Side-chain recognition between a minibinder and the Prs ADP-ribosylating antitoxin

The starting design is an 81-residue helical minibinder that rests its first, second and fourth helices against the Prs ADP-ribosylating antitoxin of Sphingobium sp. Nothing here was measured at the bench: every structure and every effect on binding is a computed prediction.

Target sequence: MSELETGARKAQGKGTPPFAYKALYRASPVDRIGVIKKGVAASDLKRFIAALHVDQKVMFDALNLKTATVNKKAANNQPLSTEDSERVLGLAKLVGQLEDMVEESGETDGFDAPEWLSSWLRQPLPALGGVNPIDLLDTMEGQAVVSRALAQIQSGAFA

Starting binder sequence: MSKNQKDTRKLIKMMYKASKSEEEFRKRMTIMGLFPPDKFIEELISNGSSDELSPENEKIWENYLKYREKKLKEFEEKKKQ

The two are predicted to dock like this:
């Protein structure tokens, strides 16, 4: 069983993160596709959004998720669609990217990557032409733009 | 000081350590959307691993964060109408 698949299923306890963010980020594309196709449990999504410390409606809108659909699937212990799961796991992957960047610096003690990232996503960024990164999360192309900004910070490769 | 504030200081220190020049550091800060006053940066970097700053620079930091929070509220109001 891959670390990615285990991480996606570890979101059982109240104090346990809903996803293994760093493992999701570090995984191969093939392993991530497997988790995406399996689908995100709607209850895990709700725990993930809670960990972001942001209004649920704001994040559901950002990820193009319908509240009624998520709530119905949570009540029925059903996973999100593949398409919705891809956007949700994409955001979790961005959290993992930030965790990986902070860990490489040796400054990992107590850093709350989900909360920090969600705050950063809501800021207008000059590097994105004044766009708020949260407005790019509803497509995988937009999430790739956000990921590239983080990668430039981590690597120092600005070209 | 809030958790987000402490984490932001950690990221600023991290970006400084990763940078080979002032120009590179400023590029990282720009990409992250972080524009704190120079006096705050100078003390934060010189303090090593300590997060405690002079009362003057703590006030400067608080004022900067109030400005950022105001801009966030304006964004959220604009998004609703």
């Amino acid at each position: 069983m891959s670390e990615l698949e285990t991480g996606a299923r570890k979101a059982q306890g109240k104090g346990t993160p809903p996803f293994a963010y760093k493992a999701l980020y570090r995984a191969s594309p093939v392993d991530r596709i497997g988790v995406i196709k399996k689908g995100v449990a709607a209850s895990d999504l709700k725990r993930f959004i809670a960990a972001l410390h942001v209004d649920q409606k704001v994040m559901f809108d950002a990820l193009n998720l319908k509240t009624a659909t998520v709530n119905k699937k949570a009540a029925n212990n059903q996973p999100l669609s593949t398409e919705d799961s891809e956007r949700v796991l994409g955001l979790a992957k961005l959290v993992g990217q930030l965790e990986d960047m902070v860990e490489e610096s040796g400054e990992t003690d107590g850093f709350d990557a989900p909360e920090w990232l969600s705050s950063w996503l809501r800021q207008p960024l000059p590097a994105l032409g004044g766009v708020n990164p949260i407005d790019l999360l509803d497509t995988m192309e937009g999430q790739a733009v956000v990921s590239r900004a983080l990668a430039q910070i981590q690597s120092g490769a600005f070209a | 000081m809030s958790k987000n504030q402490k984490d932001t200081r950690k990221l600023i220190k991290m970006m400084y350590k990763a940078s080979k020049s002032e120009e590179e550091f400023r590029k990282r800060m720009t990409i992250m959307g972080l524009f704190p006053p120079d006096k705050f940066i100078e003390e934060l970097i010189s303090n090593g691993s300590s997060d405690e700053l002079s009362p003057e620079n703590e006030k400067i930091w608080e004022n900067y964060l109030k400005y950022r929070e105001k801009k966030l509220k304006e964004f959220e109001e604009k998004k609703k109408q």

On the binder's first helix, L11 lies against target F111 and W116, and M14 against target M101 and S105, while K3, D7 and K10 hydrogen-bond to the backbone of a target loop. The second helix sets I31 and M32 against target I153. The fourth adds salt bridges, from E76 to target R122 and from K79 to target D135. Each candidate makes a few swaps in the parent, the best binder so far.

The first candidate combines I31→E, I45→M and Y64→K. Only I31 has steady partners, target A149, Q152, I153 and F158. Predicted binding is about the same, and the parent stays. E31 moves to target P126 and A127 and hydrogen-bonds to the latter's backbone, which may offset the lost nonpolar contact.

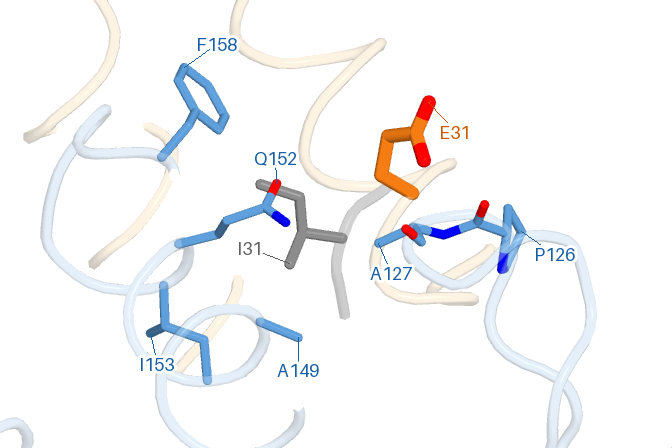
I31→E among target P126, A127, Q152, I153 and F158, with the old side chain gray, the new one orange and target residues blue. These views use one predicted model apiece and draw its polar contacts as dashes; the text counts only contacts that most of the models share.

Next come K3→Y, K10→L and M14→D. The lysines bond to the backbone of target G110 and D109, respectively, and the methionine touches target M101 and S105. This candidate is predicted to bind far more weakly. It cannot be placed reliably on the target, so contacts offer no explanation, though a charge in methionine's partly nonpolar site and the removal of two hydrogen-bond donors are plausible costs.

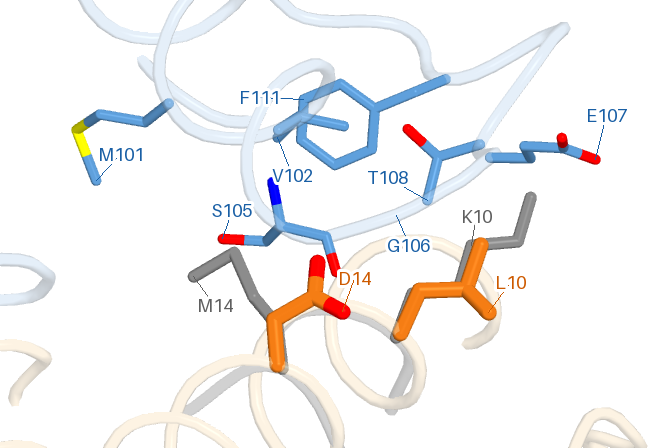
M14→D and K10→L near target M101, S105, T108 and F111.

M14→L alters the same contact with target M101 and S105, alongside F35→L in a loop touching target P126, and I60→E away from the interface. The result is predicted to bind more weakly. L14 meets target V102 and S105 but not M101, and L35 has no steady partner. Leucine may lack the reach needed at either site.

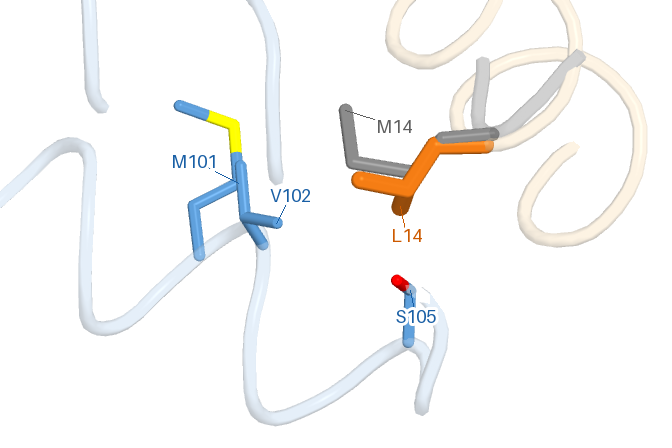
M14→L beside target M101, V102 and S105.

L11→M, K27→L and I31→V change the residue on target F111 and W116 and two that touch target F158. Modelled affinity is essentially unchanged, and the swaps are dropped. M11 adds target L98, L27 shifts to target G156 and A157, and V31 retains most of isoleucine's partners. Similar nonpolar side chains seem to be tolerated at binder positions 11 and 31.

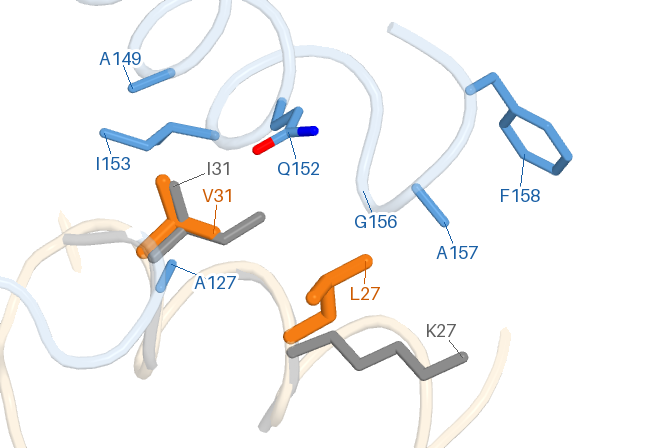
I31→V and K27→L with target A149, Q152, I153, G156, A157 and F158.

I31→E returns with F35→Y, replacing the isoleucine beside target I153 and the ring on target P126. The pair is predicted to bind more weakly than the parent. E31 touches target A127 and Q152, Y35 stays on the proline, and binder R28 lets go of target I153. Since glutamate was tolerated earlier, its companions may matter, but the contacts do not show how.

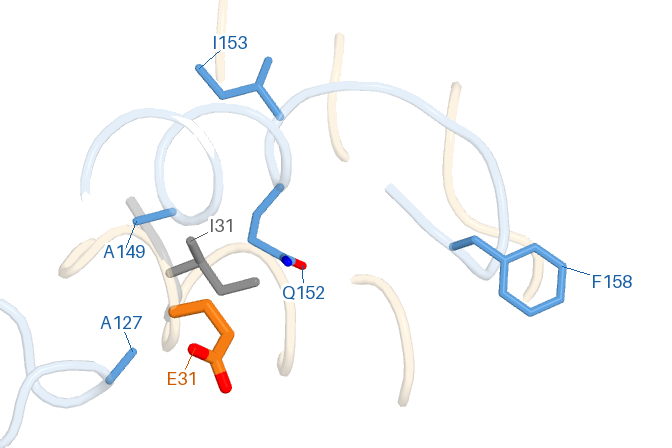
I31→E near target A127, A149, Q152, I153 and F158.

Another candidate carries N4→Q, I31→D and L65→M. N4 only grazes target E115, W116 and S119, I31 occupies the patch around target I153, and L65 has no steady partner. This design is predicted to bind more tightly and becomes the parent. Q4 rests on target W116 and hydrogen-bonds to target S119, D31 touches target A127, and binder L11 gains target L98 and I153. Glutamine's extra methylene may help seat the first helix, although no swap is tested alone.

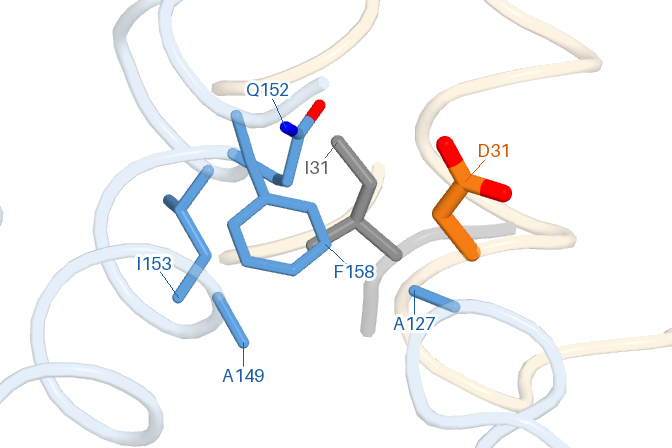
I31→D with target A127, A149, Q152, I153 and F158.

K3→E, D31→R and F75→L span three helices. In the parent, K3 lies along target G110 to D112, D31 touches target A127, and F75 covers target R122, N132 and I134. The candidate is predicted to bind far more weakly. Although R31 forms new hydrogen bonds, E3 all but leaves the loop, and L75 touches only target P124. Repulsion of E3 by target D112 and E115, and the loss of a broad aromatic face, may both contribute.

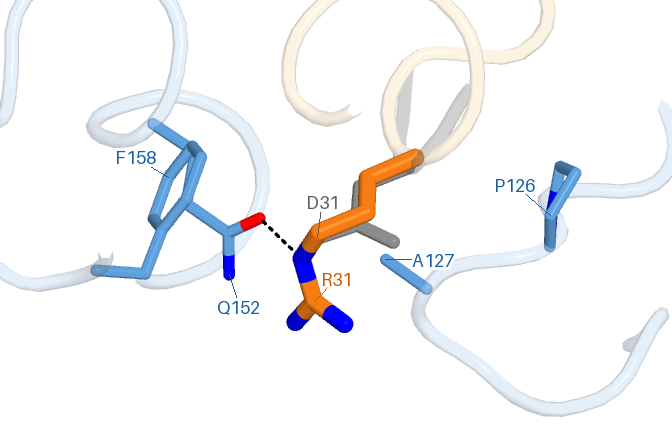
D31→R beside target P126, A127, Q152 and F158.

L53→I, in a binder loop, and N57→A, in the fourth helix, replace residues with no lasting hold on the target. Predicted to bind slightly more tightly, this candidate takes over as parent. Neither new residue engages the target, so the contacts leave the small gain unexplained. Alanine's preference for helices is one possibility.

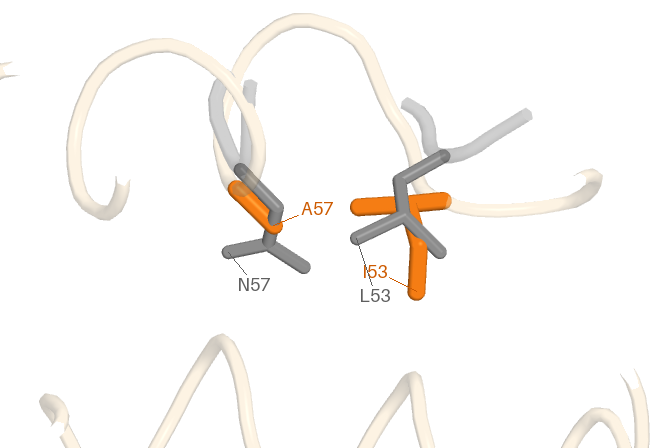
L53→I and N57→A, with no target residue close enough to draw.

K3→Q, D7→T and T8→I replace residues that hydrogen-bond, respectively, to the target's G110 backbone, D112 backbone and W116. The design is predicted to bind much more weakly. Q3 and T7 preserve the backbone bonds, but I8 cannot bond to the tryptophan, and binder Q4 loses target W116 and S119. Holding the loop is apparently not enough when the neighboring polar contacts loosen.

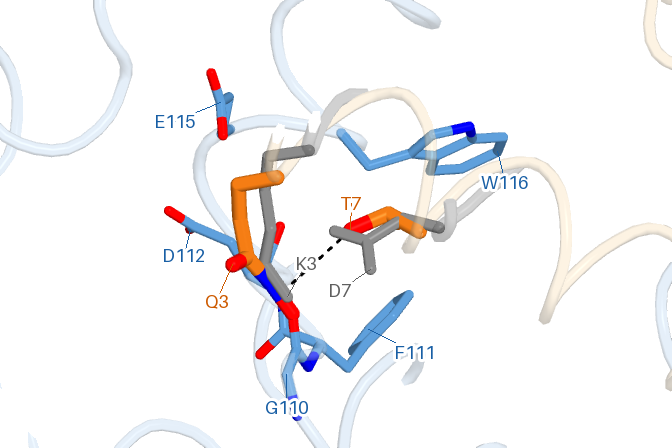
K3→Q and D7→T against target G110, F111, D112 and W116.

K3→E and T8→F revisit the bonds to target G110 and W116 while leaving binder D7 in place. This combination is predicted to bind more weakly. E3 has no steady contact, and F8 lies on target W116 while binder Q4 loses its contact with that ring. An aromatic contact may be a poor substitute for threonine's hydrogen bond, though the charge reversal could equally be responsible.

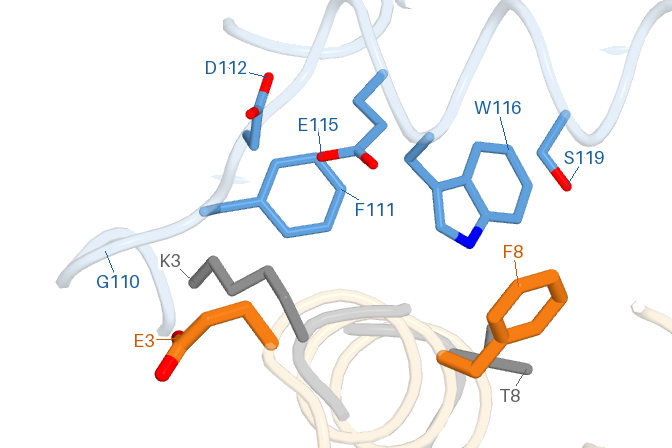
K3→E and T8→F near target G110, D112, E115 and W116.

D7→N, M14→A and D31→R come together. D7 holds target F111 and the D112 backbone, M14 spans target M101, V102 and S105, and D31 now only skims the target. The candidate is predicted to bind far more weakly. N7 keeps its backbone bond, and R31 bonds to the backbone of target Q152, G156 and F158, but A14 touches only target E107. The added hydrogen bonds seemingly cannot repay the loss of methionine's bulk or the change in charge.

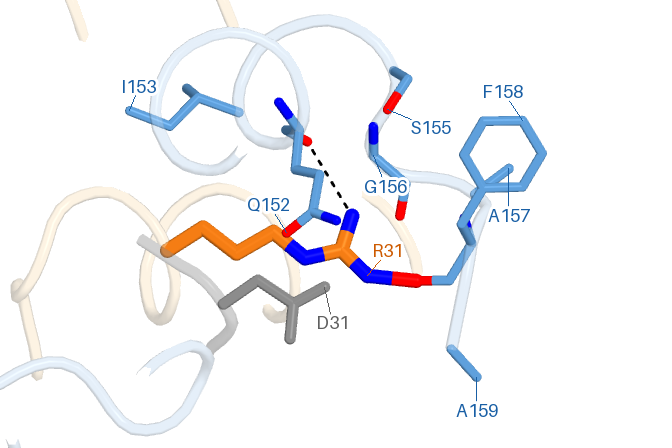
D31→R among target Q152, I153, G156 and F158.

M14→A appears again, with Q4→N and D7→R. Besides the methionine's site, these alter the contacts of Q4 with target W116 and S119 and of D7 with target F111 and D112. This design too is predicted to bind far more weakly, and no dependable arrangement of the complex emerges. Shortening two interface side chains while putting a long cation in aspartate's place could unseat the first helix.

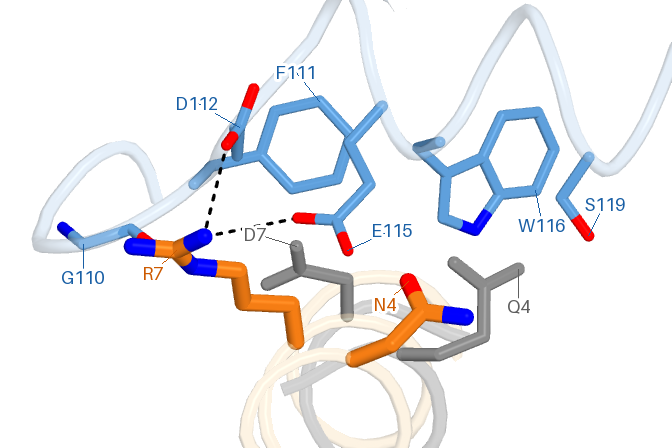
D7→R and Q4→N near target F111, D112, W116 and S119.

F35→Y, I60→E and W61→F change the ring on target P126 and two fourth-helix residues without steady target partners. The candidate is predicted to bind more tightly, and all three swaps pass into the parent. Y35 merely brushes the proline, and E60 and F61 stay off the interface. Elsewhere, binder K3 trades its bond to target G110 for a salt bridge with target D112, and binder D7 gains target W116. The benefit may be indirect and dependent on context, since F35→Y and I60→E each appeared earlier in a candidate with weaker predicted binding.

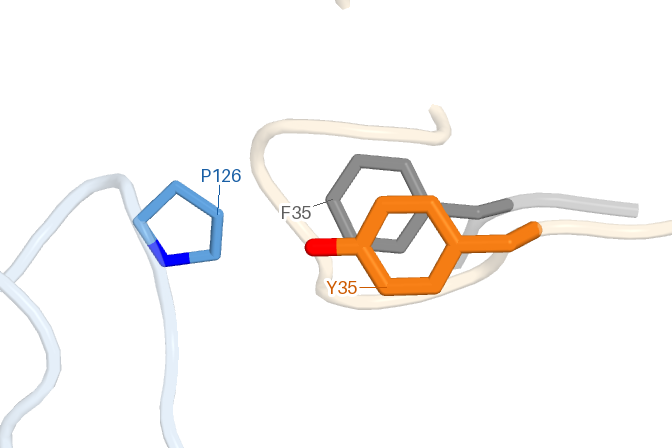
F35→Y beside target P126.

M14→L, R68→Y and E76→K follow. M14 now reaches target M101, V102, S105 and I153, R68 touches target Q123, and E76 pairs with target R122 while lying against target D55. The design is predicted to bind more weakly. L14 exchanges target V102 for Q154 and Y68 keeps its partner, but K76 scarcely meets the target. The broken salt bridge is a likely cost, and branched leucine may fit less well than flexible methionine.

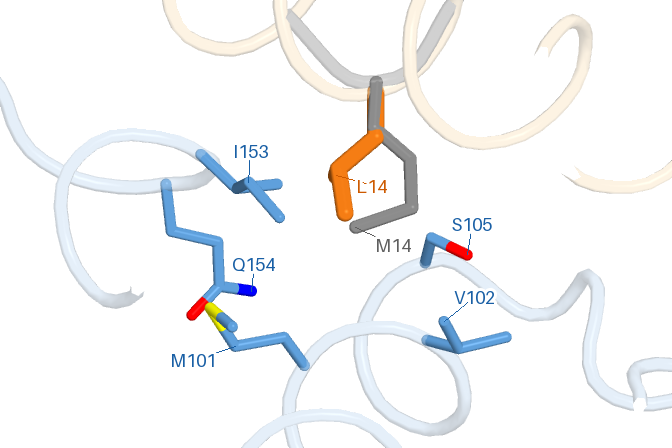
M14→L with target M101, V102, S105, I153 and Q154.

M15→A, M32→N and R68→E replace two methionines on target I153 and the arginine on target Q123. M32 also touches target W120, L150 and Q152. Predicted binding hardly moves, and the parent is retained. A15 nearly loses contact, N32 keeps target I153 and its own backbone's bond to target W120, and E68 hydrogen-bonds to target Q123. Either these methionines contribute modestly or the new contacts compensate.

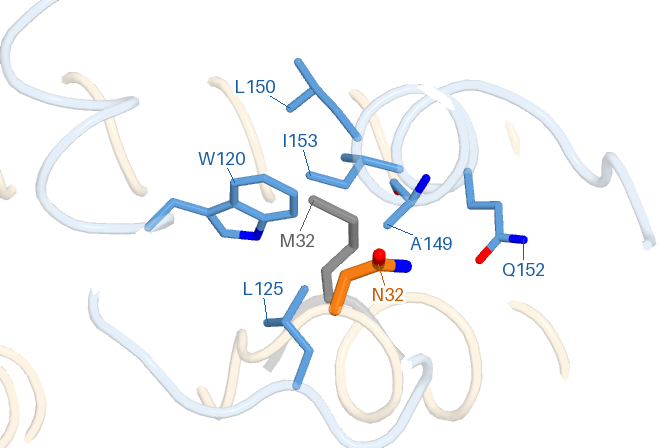
M32→N among target W120, L150, Q152 and I153.

Q4→Y and D7→I replace residues that both touch target W116 and that bond to the backbone of target E115 and D112, respectively. The pair is predicted to bind far more weakly. Y4 bonds to target Q123 instead, I7 stays against target F111 and W116 without a hydrogen bond, and binder L11 loses target L98 and I153. Nonpolar bulk probably cannot replace the polar contacts that position this helix.

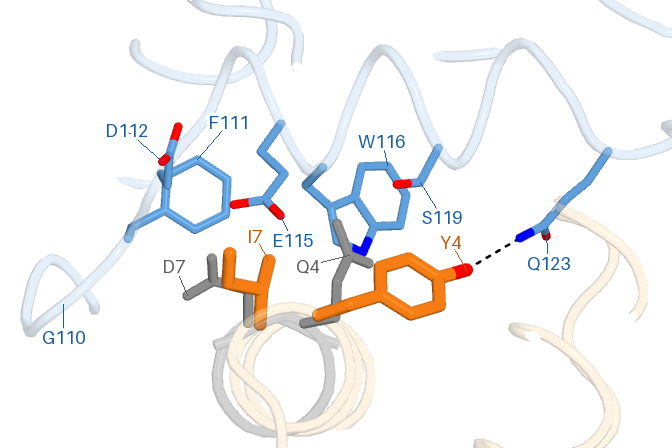
D7→I and Q4→Y against target F111, D112, W116, S119 and Q123.

The best design overall carries N4→Q, I31→D, F35→Y, L53→I, N57→A, I60→E, W61→F and L65→M. It is predicted to bind far more tightly than the starting design, and its interface is modelled with confidence.

Final binder sequence: MSKQQKDTRKLIKMMYKASKSEEEFRKRMTDMGLYPPDKFIEELISNGSSDEISPEAEKEFENYMKYREKKLKEFEEKKKQ

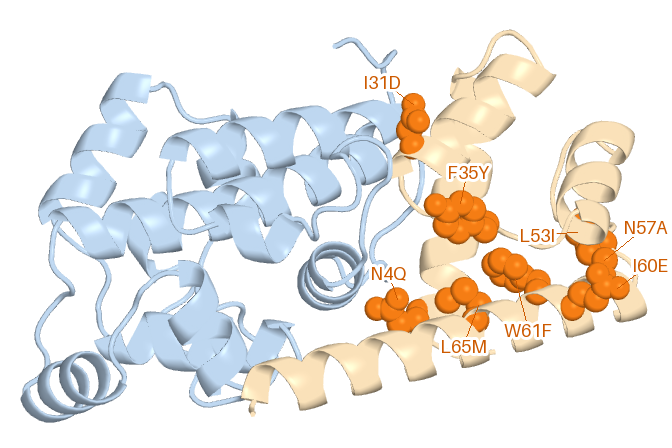
The whole final complex, with the target pale blue, the binder pale orange and side chains that differ from the start as orange spheres.

The predictions favor a first helix with a nonpolar center and a polar end. Binder position 11 suits leucine, or perhaps methionine, against target L98, F111 and W116, and position 14 suits methionine against target M101, V102 and S105. The preferred polar residues are K3 near target D112 and E115, Q4 and T8 at target W116, and D7 on the target's D112 backbone. Every candidate that replaces binder K3, D7, T8 or M14 is predicted to bind more weakly, although grouped swaps leave individual shares uncertain.

The second helix appears more forgiving, with the backbone of binder position 32 bonding to target W120 whether it carries methionine or asparagine. On the fourth, the favored design keeps aromatic F75 on target R122, N132 and I134, acidic E76 opposite target R122, and basic K79 and K80 opposite target D135 and D55. In the binder, the predictions argue against reversing the charge at 3 or 76, placing nonpolar side chains at 7 or 8, shortening 14, or putting arginine at 31, even where it adds hydrogen bonds.